# Fitting a nanobody to the helices of S23 ribosomal protein

An arginine stands out among the glutamates and aspartates on one helical face of bacterial S23 ribosomal protein, the target of this nanobody. All structures and binding effects described here are computed, not measured.

Target: MGYRGFRDLKVYQLSYRLFLEIFDLTKNFPKEELYSLTDQIRRSSRSVPANIAEAWRKRKYPKSFVSKLIDLLSEESETEVWLDYSKDLNYKTKEKYKYFIQKYDEVARMLSSMIENPQKFCY

Starting nanobody: QVQLQESGGGSVQAGGSLRLSCVASGSFYFIKFMDWYRQAPGKQRELVAGIFRSGSETYGDFVKGRFTISRDNAKNTVYLQMDSLKPEDTAVYYCAALVFEIGRHIKYYWGHGTQVTVSS

In silico complex, binder last:
Amino acid sequence: MGYRGFRDLKVYQLSYRLFLEIFDLTKNFPKEELYSLTDQIRRSSRSVPANIAEAWRKRKYPKSFVSKLIDLLSEESETEVWLDYSKDLNYKTKEKYKYFIQKYDEVARMLSSMIENPQKFCY
Amino acid sequence: QVQLQESGGGSVQAGGSLRLSCVASGSFYFIKFMDWYRQAPGKQRELVAGIFRSGSETYGDFVKGRFTISRDNAKNTVYLQMDSLKPEDTAVYYCAALVFEIGRHIKYYWGHGTQVTVSS
């Protein structure tokens, strides 16, 4: 049943797409950021889908499942902090900034729903 | 830490209106979203409305356009305008917020609730 695993979750699909879009966005950041802001936002945005996959494997243990989902809410929020910084430094358009914040709000809504109703996913 | 304080509850006749307020105070990076929930006796708590950091709004299906959530960022306050109230809207209404705190902690906060009573 790997075909029907975590890859079927809408929250995984959206966060995975956003990690790819963050990678493309950051190609235009100044080279002086490569090992600072660029590195940080790429790390945090990739951590979101990776932590969803890890949480999925912990579904037998509801407390571990919920704890991991809270960790990835923290990573999602950290990505938004880096988006705030890149906006304030004028590395991207305000339209791009608003797009990413809106999409990460969608991720957070899905994660919060899973945290509130872990029984729907745990066994 | 963060505190949520609701106000604006009370008694009203069916068809009337009420406006609830929730003020968030404390230290934080940002609020991910603020929500209104309600719970009637013997029923499960249900989402009434929510407003996200982006300004996006969500509403429970039962709202059907009767309620409007809004926000004043300068005051860290969210409002719920409730129009065309029905007796089935009688419940305790709770403010809730998901907050990204200084120190990179994310945490849920709940207010104490405010009673809304709608009589026939």

Numbering is sequential along each chain, not an antibody scheme. Each mutant is built on and compared with the best design so far, and its substitutions are kept only where stated.

## The central helix and its flanks

Binder Phe30 rests on target Ser77 and Glu80, and binder Phe100 on target Ser77 and Val81. What does F30Y+F100I do?

Result: It is predicted to weaken binding greatly. No reliable pose emerges, so contacts cannot show whether the added hydroxyl or the lost ring matters more.

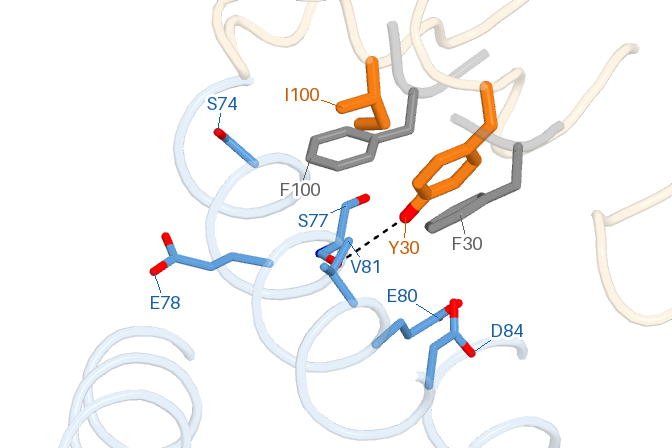
F30Y+F100I near target Ser77, Glu80 and Val81, with old side chains gray, new ones orange and target residues blue. Dashes in these pictures mark polar contacts in a single prediction; a bond that most other predictions lack is treated as absent in the text.

Binder Phe33 touches target Ser112, while binder Arg104 pairs with target Glu78 near target Arg43. How does F33D+R104E fare?

Result: The pair is expected to hurt. Asp33 finds no steady partner, and Glu104 probably trades attraction to Glu78 for repulsion.

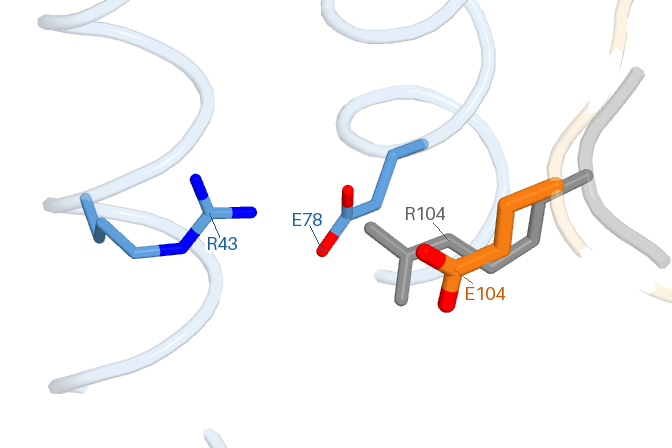
R104E beside target Arg43 and Glu78.

Binder Phe52 lies against target Asp105 and Arg109, and binder Leu98 against target Leu73. What follows from F52G+L98H?

Result: This mutant is predicted to boost binding greatly and becomes the best design so far. Gly52 only grazes the same partners, and His98 brushes target Ser112. Binder Ser54 and Ser56 gain contacts with Asp105, while binder Phe33 moves from Ser112 to target Ala108. Removing the ring may let CDR2 settle closer, though neither substitution is tested alone.

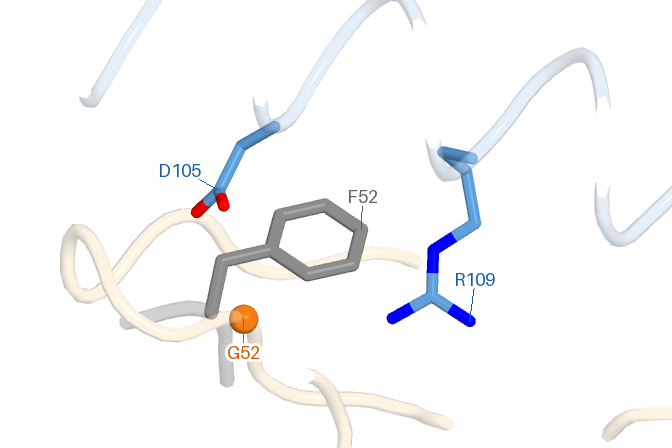
F52G beside target Asp105 and Arg109.

Binder Phe100 now covers target Ser74, Ser77, Glu78 and Val81, while binder His105 skims Ser74. Does F100L+H105R matter?

Result: It is predicted to be neutral. Leu100 retains only Ser77, Arg105 stays peripheral, and binder Arg104 loses its salt bridge. New packing of binder Tyr29 on Val81 may compensate.

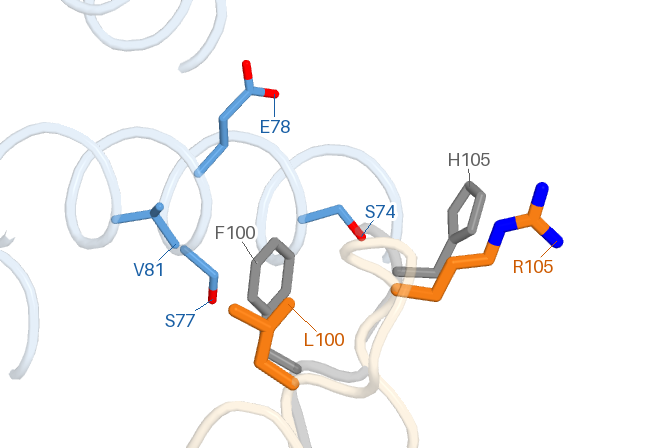
F100L+H105R with target Ser74, Ser77, Glu78 and Val81.

## Around target Asp105 and Arg109

Binder Phe33 contacts target Ala108 and Arg109. Binder Ser54 nestles against target Ile101 and hydrogen-bonds to target Gln102 and Asp105. What happens with F33R+S54T?

Result: The mutant is predicted to be strongly deleterious and has no dependable pose. Arg33 might repel Arg109, and threonine's methyl might crowd a snug site.

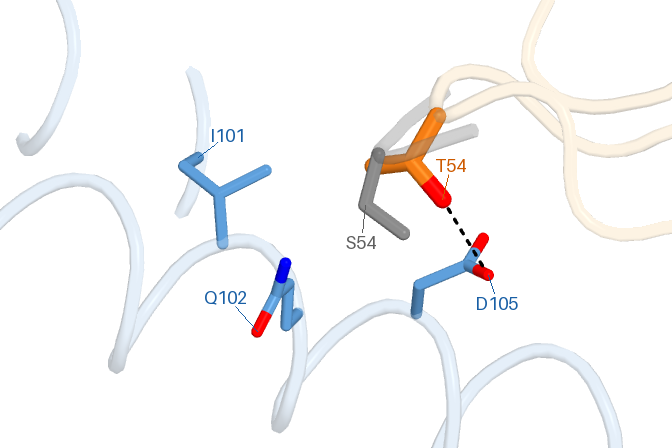
S54T among target Ile101, Gln102 and Asp105.

Binder Thr58 just reaches target Arg109, and binder Phe100 spans the target helix from Ser74 to Val81. What about T58I+F100L?

Result: Predicted binding is essentially unchanged. Ile58 leans on Arg109, while Leu100 again keeps only target Ser77 and binder Tyr29 picks up Val81. Gains and losses may cancel.

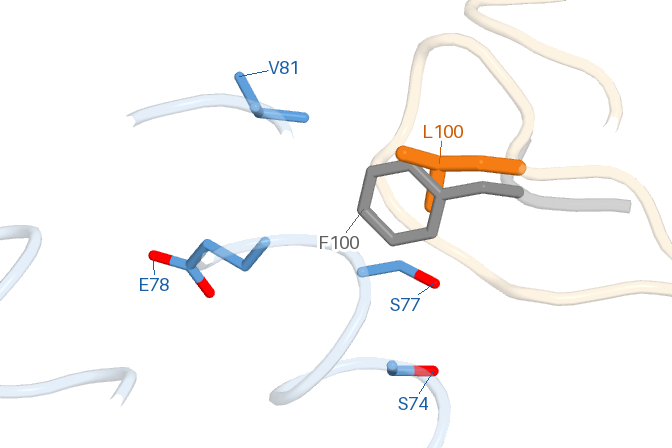
F100L facing target Ser74, Ser77, Glu78 and Val81.

Binder Phe30 meets target Ser77 and Glu80, and binder Ser54 hydrogen-bonds to target Gln102 and Asp105. How does F30L+S54A compare?

Result: It is predicted to diminish binding. Leu30 touches target Glu80 and Val81. Ala54 keeps its backbone bond to Asp105 but lacks a hydroxyl, and binder Lys32 and Ser56 lose their bonds to that aspartate. A thinner polar network is a plausible cause.

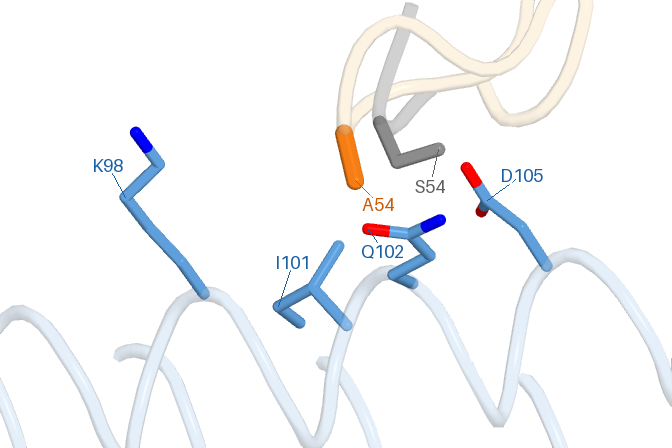
S54A near target Ile101, Gln102 and Asp105.

Binder Phe33 sits on target Ala108 and Arg109, and binder Thr58 grazes that arginine. What does F33L+T58I bring?

Result: The pair is predicted to strengthen binding and gives the new best design so far. Leu33 keeps both partners, Ile58 packs against Arg109, binder Lys32 adds packing on target Glu76 and Asp105, and binder His98 reaches target Leu73. Since T58I appeared earlier in a neutral pair, a better fit by the smaller leucine is plausible but unproven.

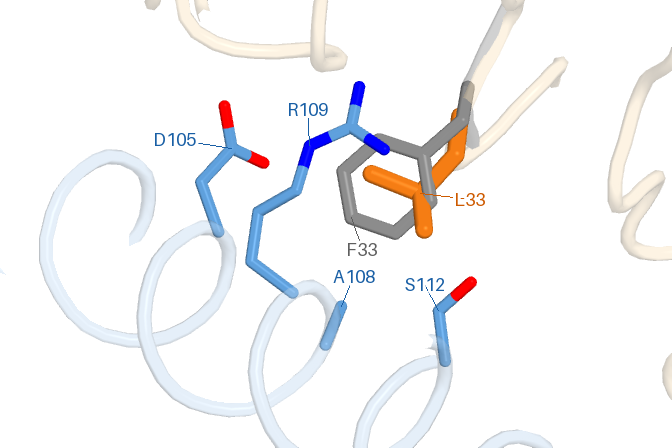
F33L with target Asp105, Ala108, Arg109 and Ser112.

## The acidic patch and the Leu73 surface

Binder Asp35 forms a salt bridge with target Arg109, as binder Arg53 does with target Glu80 and Asp84. What is the effect of D35S+R53S?

Result: It is expected to hurt badly. The model finds no convincing pose, probably because serines cannot replace these charge pairs.

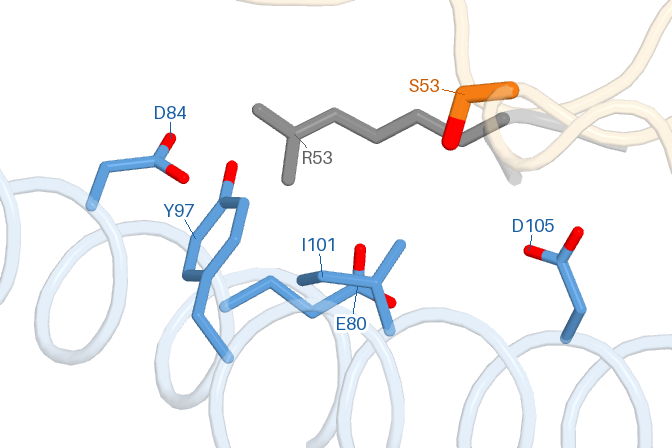
R53S, overlaid on the earlier pose, near target Glu80, Asp84 and Asp105.

Binder Tyr29 brushes target Val81, and binder Ile106 fits against target Ile70, Leu73 and Ser74. How does Y29F+I106L do?

Result: These substitutions are predicted to weaken binding. Phe29 makes no lasting contact. Leu106 keeps a backbone bond to Ser74 but loses Ile70, and binder Arg104 leaves target Trp82, suggesting that side-chain branching matters here.

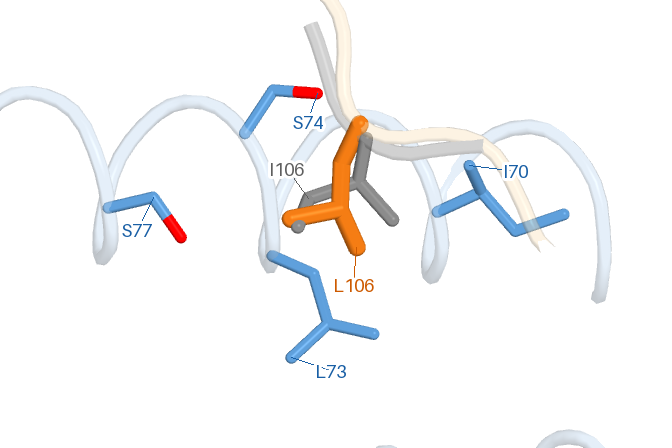
I106L against target Ile70, Leu73 and Ser74.

Binder Gly50 lies at the edge of target Arg109, and binder Arg53 bridges target Glu80 and Asp84. What comes of G50E+R53Y?

Result: Binding is predicted to diminish sharply, with no trustworthy pose. Tyrosine lacks the charge that suits those acids, and glutamate may not fit in glycine's place.

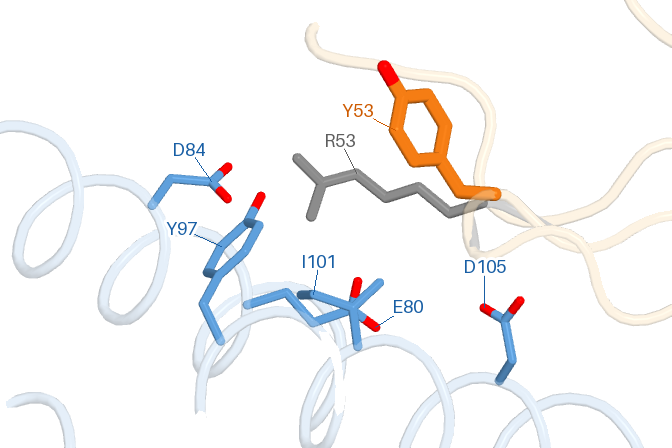
R53Y, overlaid on the earlier pose, near target Glu80, Asp84 and Asp105.

Binder Phe30 contacts target Ser77 and Glu80, and binder Leu33 contacts target Ala108 and Arg109. Where does F30S+L33E lead?

Result: It is predicted to be highly deleterious. Glu33 does pair with Arg109, but the pose shifts, Ser30 merely skims target Asp84, and binder Lys32 loses packing against its acidic partners. The new salt bridge apparently cannot repay the lost fit.

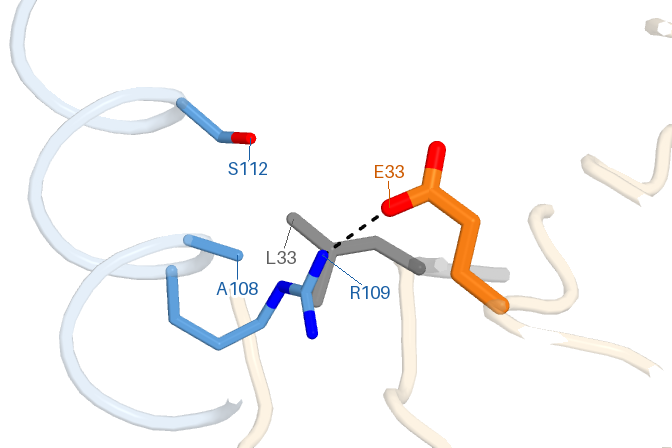
L33E beside target Ala108, Arg109 and Ser112.

Binder Arg53 pairs with target Glu80 and Asp84, while binder Ile106 covers target Ile70, Leu73 and Ser74. What does R53L+I106K do?

Result: The combination is expected to hurt severely, and its pose is uncertain. A hydrocarbon among acids and a charge on a greasy patch are both likely mismatches.

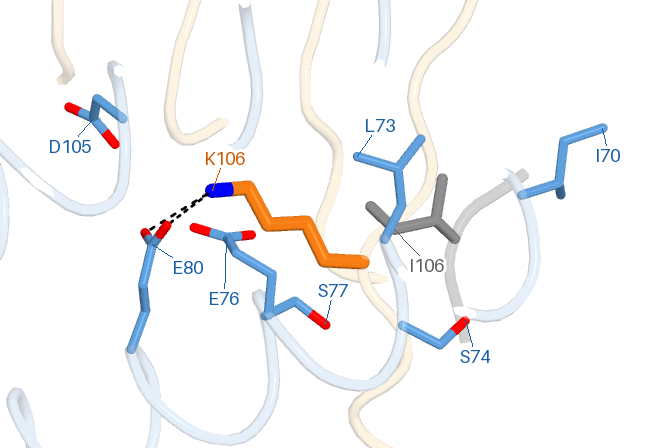
I106K near target Ile70, Leu73 and Ser74.

## The rim and center of the site

Binder Arg53 engages target Glu80 and Asp84, and binder Arg104 engages target Glu78 and Trp82. How does R53I+R104Y fare?

Result: It is predicted to weaken binding greatly. Ile53 holds only the backbone bond to target Asp105, and Tyr104 simply rests on Glu78. Losing the salt bridges at both positions is the likely reason.

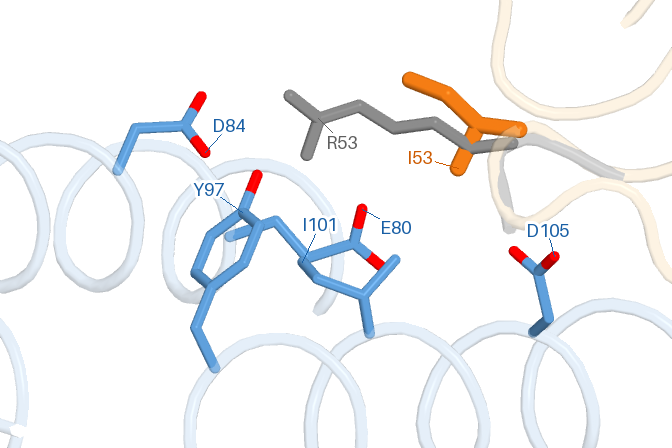
R53I with target Glu80, Asp84 and Asp105.

Binder Gly50 scarcely meets target Arg109, and binder Tyr108 packs against and hydrogen-bonds to target Glu116. What follows from G50S+Y108I?

Result: The exchange is predicted to be neutral. Ser50 hydrogen-bonds to Arg109 as binder Asp35 loses its salt bridge there, and Ile108 turns to target Ile115. The trades seem to balance.

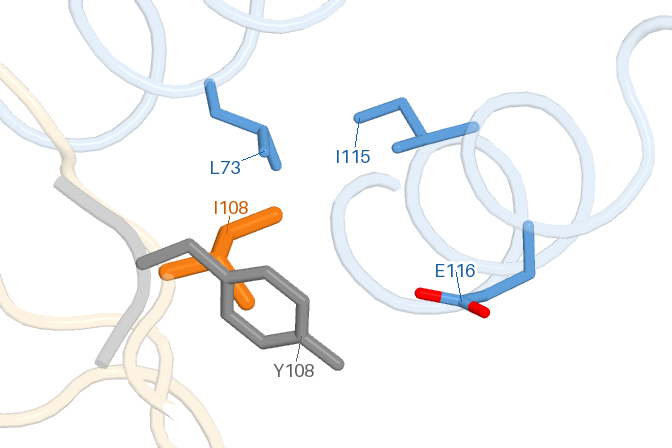
Y108I near target Leu73, Ile115 and Glu116.

Binder Asp35 pairs with target Arg109, and binder Arg104 with target Glu78 while touching target Trp82. What about D35Y+R104H?

Result: This mutant is expected to hurt. Tyr35 hydrogen-bonds to target Ser112 and His104 keeps the packing, but both salt bridges disappear and binder Tyr108 leaves target Glu116. Those losses probably outweigh the gains.

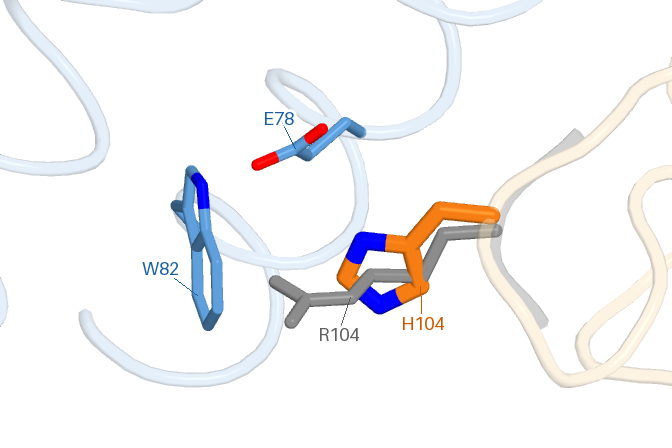
R104H beside target Glu78 and Trp82.

Binder Lys32 bridges target Glu76, Glu80 and Asp105, and binder Phe100 lies along target Ser74, Ser77, Glu78 and Val81. What happens with K32R+F100Q?

Result: It is predicted to diminish binding substantially. Arg32 preserves the salt bridges but packs less, Gln100 only hydrogen-bonds to Ser77, and binder Arg53 loses its backbone bond to Asp105. Arginine's bulk, the missing ring or both could be responsible.

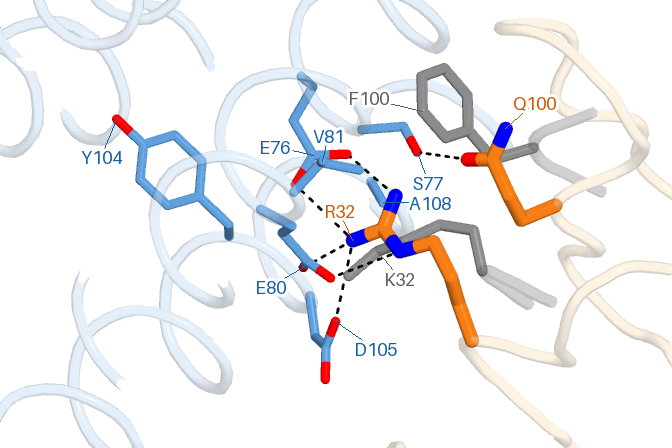
K32R+F100Q among target Glu76, Ser77, Glu80, Val81 and Asp105.

## The whole interface

The best design overall carries F33L+F52G+T58I+L98H and is predicted to bind far more strongly than the starting nanobody.

Final nanobody: QVQLQESGGGSVQAGGSLRLSCVASGSFYFIKLMDWYRQAPGKQRELVAGIGRSGSEIYGDFVKGRFTISRDNAKNTVYLQMDSLKPEDTAVYYCAAHVFEIGRHIKYYWGHGTQVTVSS

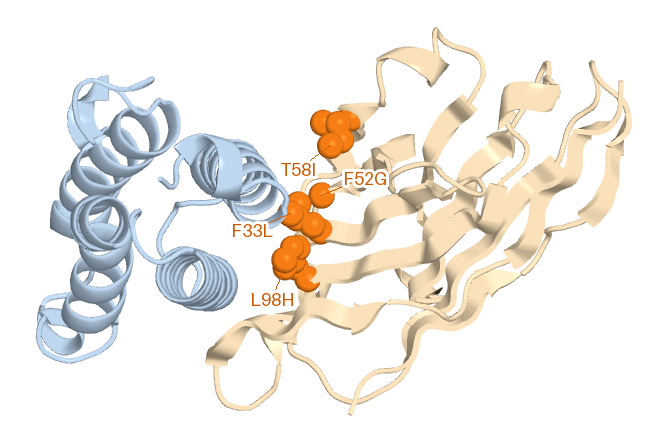
The final complex, with the target pale blue, the binder pale orange and side chains that differ from the start as orange spheres.

The predictions favor positive binder residues facing the target's acids: Lys32 among Glu76, Glu80 and Asp105, Arg53 at Glu80 and Asp84, and Arg104 at Glu78. Around target Asp105 they favor small binder residues, with Gly52 leaving room and Ser54 and Ser56 supplying hydrogen bonds. Target Arg109 takes a countercharge from binder Asp35 and aliphatic packing from binder Leu33 and Ile58.

Along the helix from target Ile70 to Val81, the preferred binder side chains are hydrophobic: Phe30, Ile106 and Phe100, where leucine also appears tolerated. Because substitutions come in pairs, individual roles remain inferences. Still, the predictions argue against replacing binder Arg53, stripping the charge from Arg104, disturbing Phe30 or Ser54, or placing a charge at binder position 33 or 106.